# Mutating a minibinder against a Paenibacillus DUF4358 domain-containing protein

Target sequence: MKTSEIVDKIKEEVELPMLLSVSGEQVKDSYYFDPSELIAEGSYNQAMMNTKATELVVVKLKSDKHYDAVKEGLTKRAEDIIKTFSQYLPDQHEDAKNYQIVRQGNYVMLSISHDQEAIKKVFDSFFK

Starting binder sequence: GRRISPKLREFFQENLENLERYVYQAEHEPQKSLSEQLAFAKELKKAAEELYEYFKAGGMDTERVEDLIRRAERLIKEIERKQ

Predicted complex (target, then binder):
Amino acid sequence: MKTSEIVDKIKEEVELPMLLSVSGEQVKDSYYFDPSELIAEGSYNQAMMNTKATELVVVKLKSDKHYDAVKEGLTKRAEDIIKTFSQYLPDQHEDAKNYQIVRQGNYVMLSISHDQEAIKKVFDSFFK
Amino acid sequence: GRRISPKLREFFQENLENLERYVYQAEHEPQKSLSEQLAFAKELKKAAEELYEYFKAGGMDTERVEDLIRRAERLIKEIERKQ
């Protein structure tokens, strides 16, 4: 299955702010790892409006040995978002603090949203 | 109140500039399907309406955001007429 199929299903089932996909150097800048070395295939989706903490990233690892590096980068991204909202827009700050990183096999998801349980349910449904 | 910090004003202003770019792209990007164009235009209108409320609450000039709302509405109507 493609990571974009997982992202599309999440966006279909869960009401989220508009997300725009990012690629190239913006991925390295945001997530602190080089996808060409660690990721077989990935979908990186950031909020269109900088007043929303919403984020949705789904990646397929090239190997299970890359999980720690990828988790570290995703965690740093979440920490950046938490810091961005630490003094402003307290609802967005609470959403950011409730980020999740979920793994199923070689698939890893970072999400920040108002309804994390719904997102995780959809993500997990691909692995039943 | 109606006062917001300089940092939050910067956030909202940056958001306005990005949204202006996205609306311009929607007006001049002929390569997506009509269904995709409509979905994007509706999201742009929603985003502009939300930004309007932030500008209004922060005492910022809303004229540019109002223009974006009108442009997004025009896009929606034009695309719906083609469907």

The 83-residue minibinder set two helices against a site made mostly of target loops. Helix 1 reached target Leu20, Met48 through Thr51, Thr84 and Tyr88. Helix 2 met target Glu15, Met18, Met48, Met49, Thr51, Lys52 and Leu89.

All structures and outcomes here came from prediction, not measurement. Each mutant was compared with the template, the best design at that point. Residues are the binder's unless marked as the target's.

## p.Leu44Gln/p.Glu50Asp

On helix 2, Leu44 lay against target Met48, and Glu50 formed a salt bridge with target Lys52. Predicted binding was diminished by this pair. The mutant could not be placed reliably; a polar replacement for leucine and a shorter acid may each have contributed.

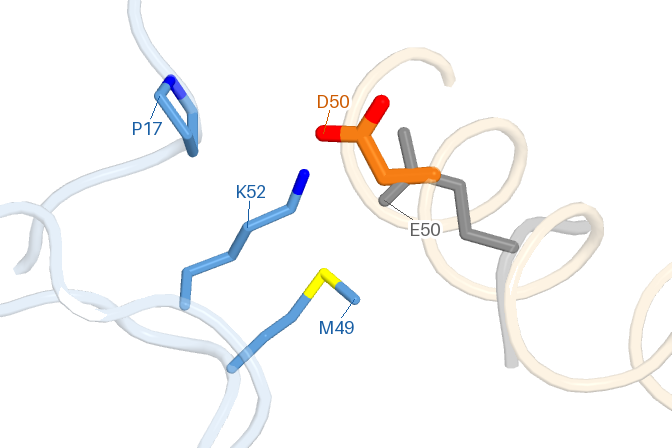
p.Glu50Asp near target Pro17, Met49 and Lys52, with the old side chain gray, the new one orange and target residues blue. Throughout, dashed lines are the polar contacts of just the one model drawn; the discussion ignores those that don't recur across predictions.

## p.Tyr22Glu/p.Leu51Phe

Tyr22 on helix 1 touched target Leu20 and Met48, while Leu51 on helix 2 touched target Met49. The modelled interaction lost strength against the template. No dependable pose emerged, though a charge beside two hydrophobic side chains was a plausible liability.

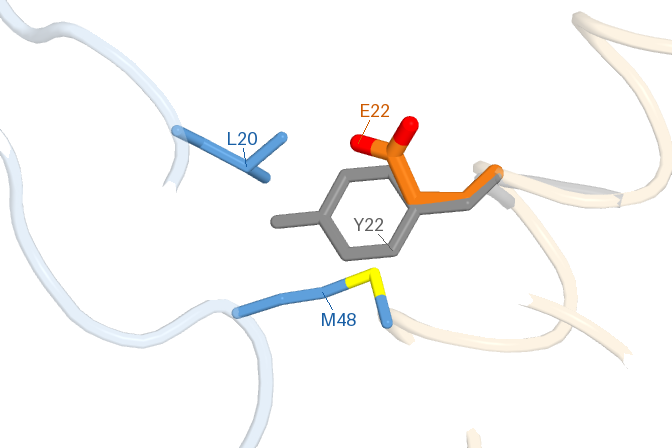
p.Tyr22Glu, overlaid on the template's pose, beside target Leu20 and Met48.

## p.Phe11Glu/p.Glu14Ser

On helix 1, Phe11 rested on target Thr84 and Glu14 grazed target Asn50. Introduced together, the mutations produced a predicted loss in binding. The geometry was uncertain, but lost hydrophobic surface or serine's low helix propensity could have been responsible.

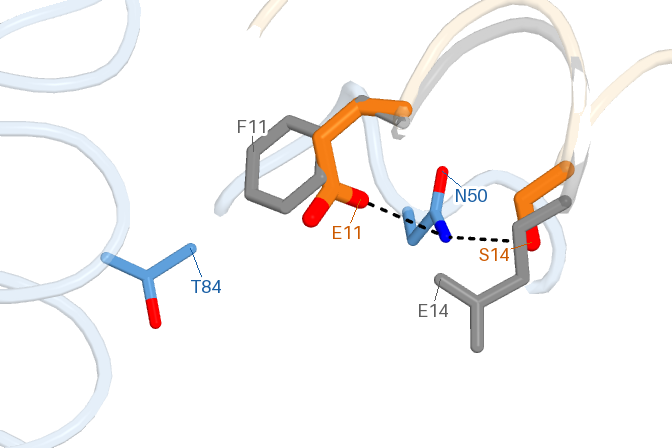
p.Phe11Glu/p.Glu14Ser near target Asn50 and Thr84.

## p.Tyr22Glu/p.Glu50Phe

Tyr22 covered target Leu20 and Met48, and Glu50 paired with target Lys52. These mutations loosened computed binding. The binder's placement was unresolved; glutamate probably suited the hydrophobic patch poorly, and phenylalanine could not form a salt bridge.

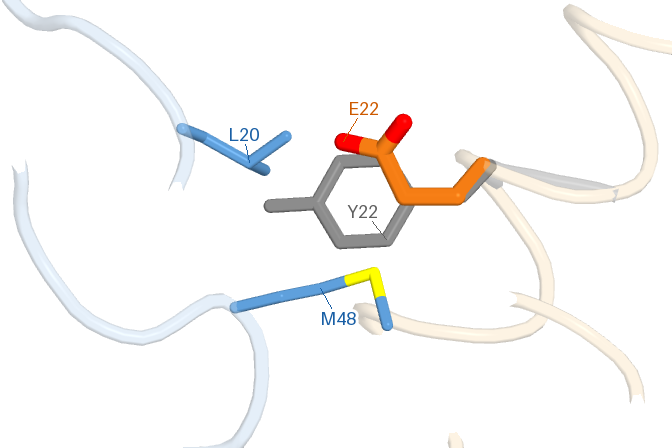
p.Tyr22Glu, superposed on the template's pose, with target Leu20 and Met48.

## p.Leu19Ile/p.Glu50Phe

Leu19 on helix 1 had no consistent target partner, whereas Glu50 had target Lys52. In a word, the prediction was worse. No reliable arrangement was found. Removing the charge pair was again a suspect, although isoleucine's effect was not isolated.

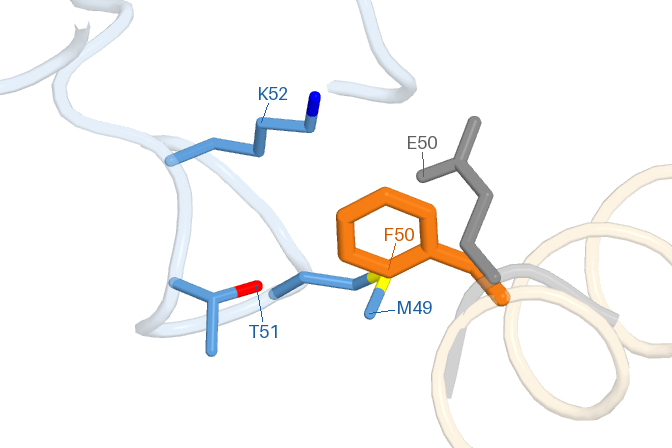
p.Glu50Phe near target Met49, Thr51 and Lys52.

## p.Phe11His/p.Leu51Lys

Phe11 contacted target Thr84, and Leu51 target Met49. Versus the template, this mutant was predicted to bind about equally well and was not kept.

The pose shifted. His11 retained target Thr84 and hydrogen-bonded to the backbone of target Asn50, while Lys51 bonded to that of target Met48. Lys7 reached target Lys83 and formed a salt bridge with target Asp80. These gains perhaps offset Phe12 leaving target Thr51, and Tyr22 and Leu44 leaving target Met48.

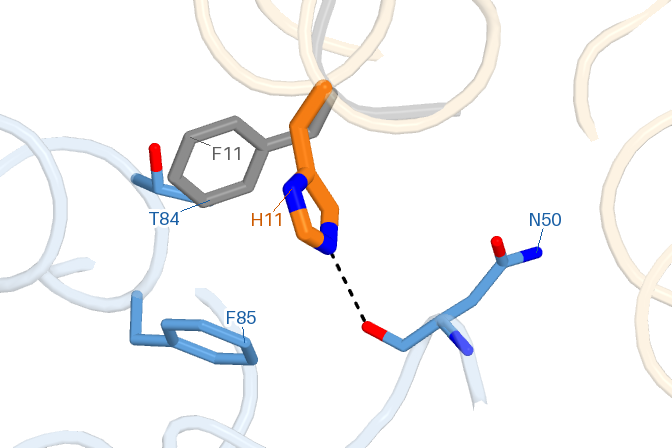
p.Phe11His near target Asn50, Thr84 and Phe85, with the template overlaid on the mutant's pose.

## p.Phe11Ile/p.Asn15Asp

Phe11 touched target Thr84. Asn15, a helical turn away, lay against target Met49 and Asn50, hydrogen-bonding to the latter's backbone and to target Thr51. Predicted binding was enhanced, and this mutant became the template.

Asp15 bonded to both backbone and side chain of target Asn50 and Thr51. Ile11 met target Asn50 and Leu8 gained target Leu89, although Leu44 lost target Met48. A carboxylate, accepting hydrogen bonds through both oxygens, likely suited this loop, but Ile11 may have shared the credit.

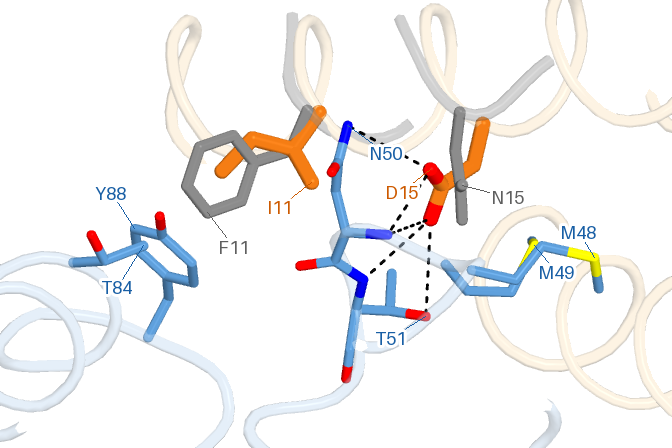
p.Phe11Ile/p.Asn15Asp with target Met48 through Thr51, Thr84 and Tyr88.

## p.Phe40Tyr/p.Leu51Ile

On helix 2, Phe40 leaned on target Met18, and Leu51 now only brushed target Met49. The computed interaction lost strength. Tyr40 merely skimmed target Met48, while Ile51 engaged target Met49 and Leu19 lost it. The new contact apparently did not repay those surrendered.

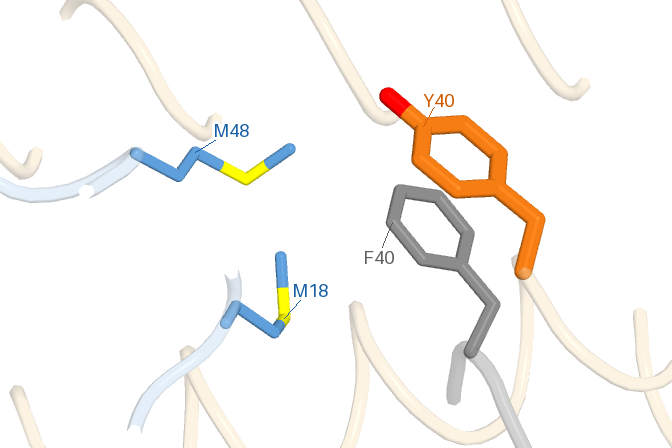
p.Phe40Tyr beside target Met18 and Met48.

## p.Lys7Leu/p.Tyr22Met

On helix 1, Lys7 lay along target Tyr88 and Tyr22 against target Met48. The pair produced essentially no net change in predicted binding, so the template stayed. Leu7 had no lasting contact, Met22 kept target Met48, and Leu44 gained target Met18. An aromatic ring seemed dispensable at position 22.

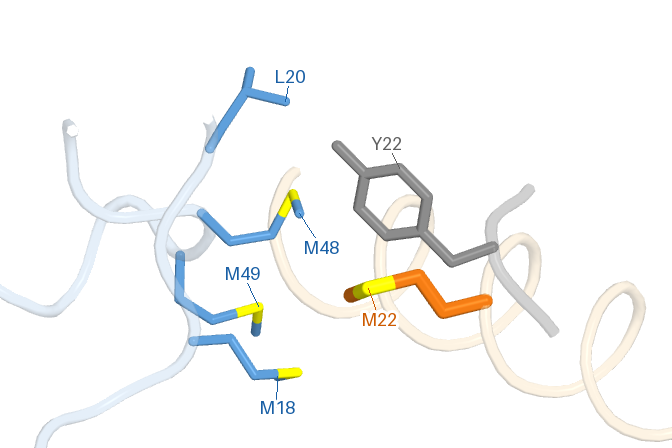
p.Tyr22Met among target Met18, Leu20, Met48 and Met49.

## p.Asn18Ser/p.Phe40Leu

Asn18 on helix 1 grazed target Asn50, and Phe40 covered target Met18. These mutations roughly preserved modelled binding and were not carried forward. Ser18 made no regular contact, while Leu40 still met target Met18, suggesting that a smaller hydrophobic residue sufficed.

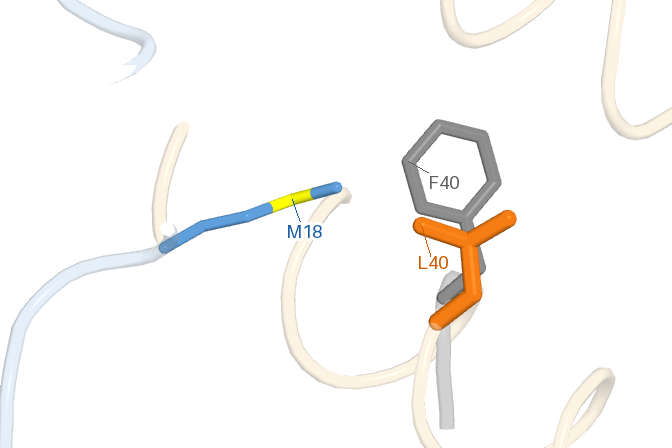
p.Phe40Leu beside target Met18.

## p.Tyr22Glu/p.Ala47Asp

Tyr22 touched target Met48, and Ala47 on helix 2 sat against target Met49. The predicted verdict, in a word, was worse. Glu22 kept its partner, but Asp47 only brushed target Met18, Met48 and Met49. Placing acids among methionines probably cost hydration without supplying a countercharge.

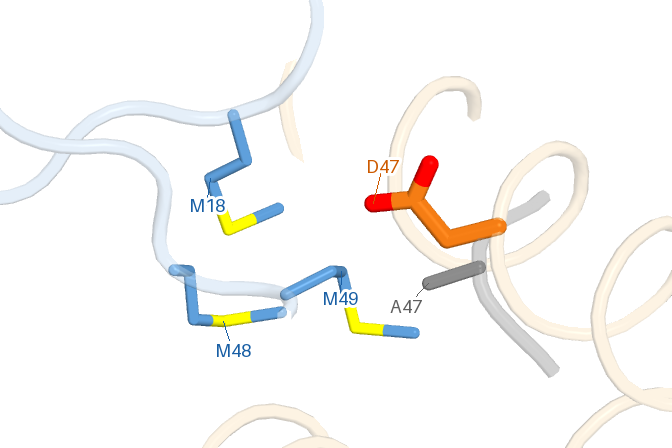
p.Ala47Asp among target Met18, Met48 and Met49.

## p.Glu50Asp/p.Tyr54Glu

Glu50 paired with target Lys52, while Tyr54, further along helix 2, covered target Thr51 and Leu89. Versus the template, this was expected to be the weaker binder. Neither new residue held a contact, and Leu51 replaced Leu19 against target Met49. Aspartate was likely too short for the bridge, and glutamate lacked tyrosine's broad face.

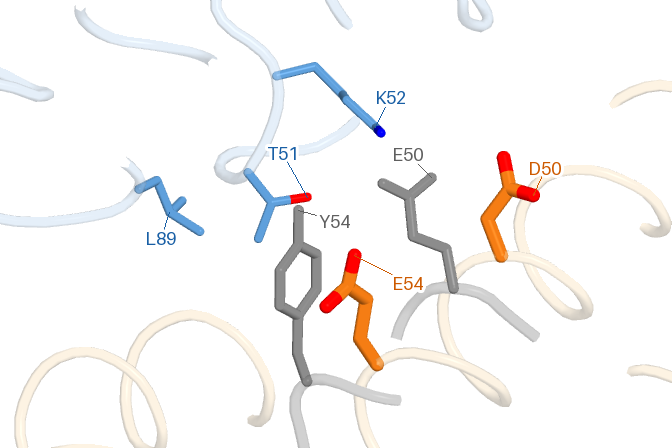
p.Glu50Asp/p.Tyr54Glu near target Thr51, Lys52 and Leu89.

## p.Leu8Thr/p.Asp15Asn

Leu8 on helix 1 touched target Tyr88 and Leu89, and Asp15 bonded to target Asn50 and Thr51. Predicted binding was greatly diminished. Thr8 lost target Leu89 and Asn15 lost the bond to the backbone of target Thr51, though Leu51 gained target Met49. Reduced hydrophobic reach and exchanging an acceptor for a donor could both have mattered.

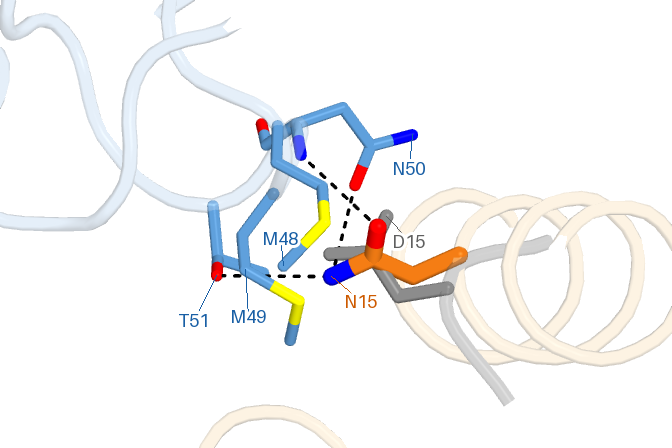
p.Asp15Asn beside target Met48 through Thr51.

## p.Leu19Ile/p.Ala47Ile

Leu19 and Ala47 both rested on target Met49. The modelled interaction lost strength. Ile19 kept that contact and Ile47 reached target Met18, Met48 and Met49, yet Asp15 lost a hydrogen bond to target Thr51, and Phe12 and Tyr54 left target Leu89. Extra bulk may have propped the interface open.

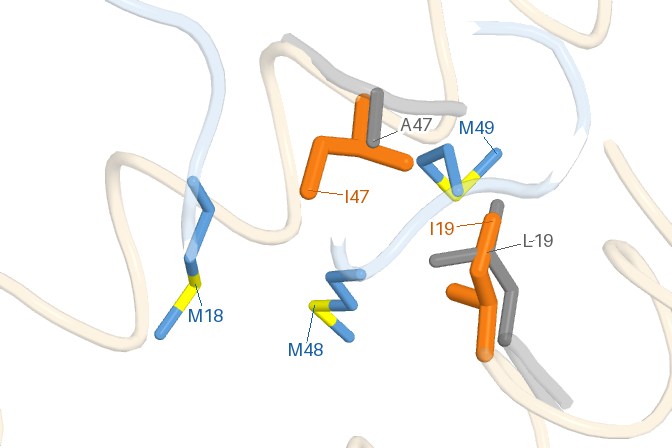
p.Leu19Ile/p.Ala47Ile among target Met18, Met48 and Met49.

## p.Asn18Ile/p.Glu63Arg

Asn18 skimmed target Asn50, and Glu63 on helix 3 had no regular target contact. Together the mutations produced a gain in predicted binding and entered the template.

Ile18 lightly touched target Met48, Met49 and Asn50, while Arg63 found no steady partner. Glu14 gained a hydrogen bond to target Asn50, and Leu44 replaced Phe40 against target Met18. These contacts did not clearly explain the gain.

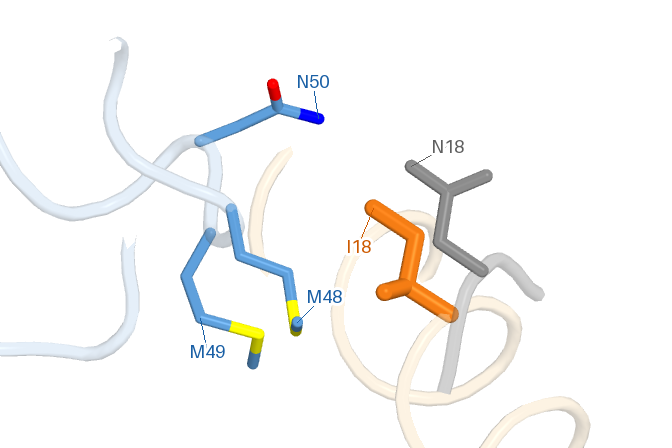
p.Asn18Ile near target Met48, Met49 and Asn50.

## p.Glu14Met/p.Glu43Gln

Glu14 hydrogen-bonded to target Asn50, and Glu43 on helix 2 lay against target Met18. The pair tightened computed binding and was carried forward.

Met14 only grazed target Asn50, Gln43 retained target Met18, and Asp15 gained a further bond to target Asn50. Removing negative charge beside Asp15 or against the target methionine may have helped.

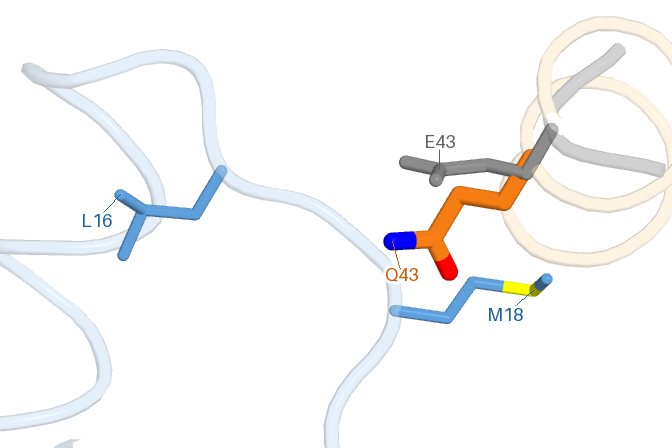
p.Glu43Gln beside target Leu16 and Met18.

## p.Asp15Leu/p.Gln43Met

Asp15 bonded to target Asn50 and Thr51, while Gln43 touched target Met18. In short, the prediction was far worse. No trustworthy pose remained. Leucine's side chain could not form hydrogen bonds, making it the likelier cause, though Met43 was not tested alone.

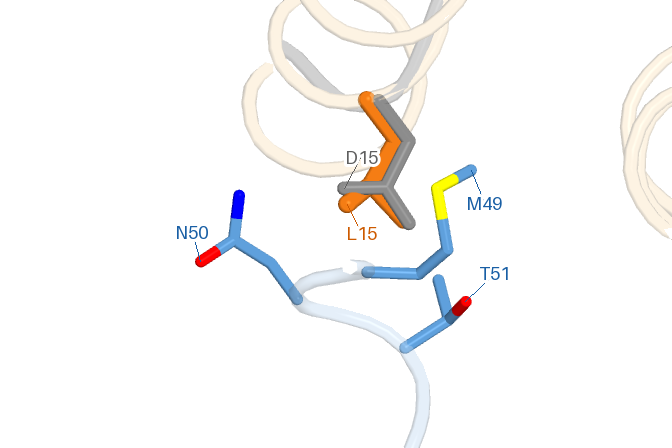
p.Asp15Leu, overlaid on the template's pose, with target Met49, Asn50 and Thr51.

## p.Lys7Trp/p.Gln43Tyr

Lys7 now just brushed target Tyr88, and Gln43 rested on target Met18. Versus the template, this mutant was predicted to be the weaker binder. Trp7 settled on target Tyr88, and Tyr43 touched target Pro17, Met18 and Met48, bonding to the backbone of target Met18. Leu44 lost target Met18, hinting at crowding, but the contacts otherwise left the result unexplained.

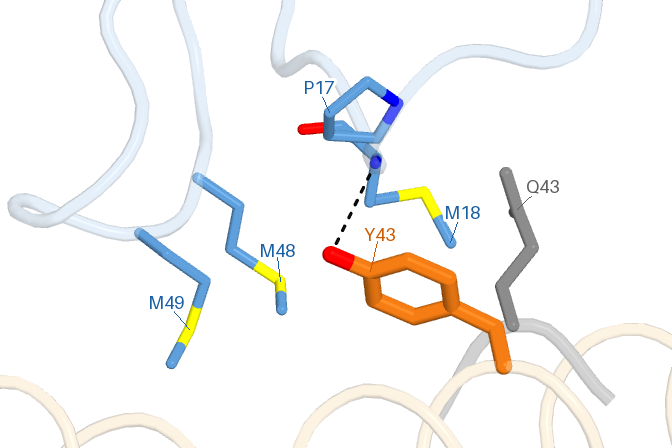
p.Gln43Tyr among target Pro17, Met18, Met48 and Met49.

## The final design and the target's preferences

The best design carried p.Phe11Ile/p.Glu14Met/p.Asn15Asp/p.Asn18Ile/p.Glu43Gln/p.Glu63Arg. It was predicted to bind far better than the start, with a confidently modelled interface.

Final binder sequence: GRRISPKLREIFQMDLEILERYVYQAEHEPQKSLSEQLAFAKQLKKAAEELYEYFKAGGMDTRRVEDLIRRAERLIKEIERKQ

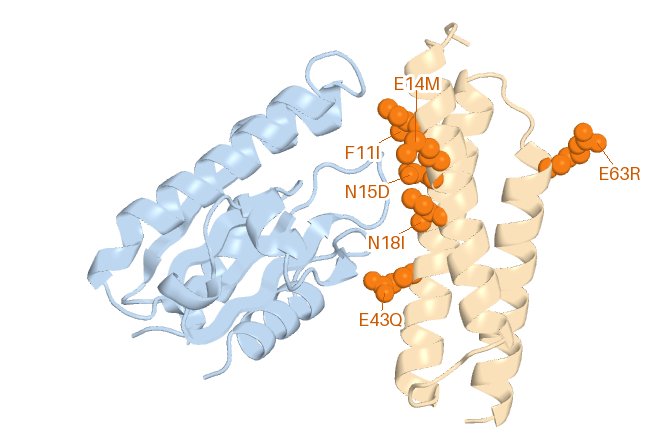
The final complex, with the target pale blue, the binder pale orange and side chains differing from the start as orange spheres.

Because mutations came in pairs, preferences at single positions remained inferences. The predictions favored Asp15 hydrogen-bonding to target Asn50 and Thr51, surrounded by hydrophobic side chains. On one side, Leu8, Ile11, Phe12 and Tyr54 together covered target Asn50, Thr51, Tyr88 and Leu89. On the other, Leu19 met target Met49, tyrosine or methionine at 22 met target Met48, and phenylalanine or leucine at 40 joined Leu44 and neutral Gln43 on target Met18. Long, charged Lys46 and Glu50 paired with target Glu15 and Lys52, respectively.

The predictions disfavored mutants that replaced Asp15, shortened or removed the acid at 50, put acids at 11, 22, 47 or 54, or crowded the target methionines with isoleucine at 47 or tyrosine at 43.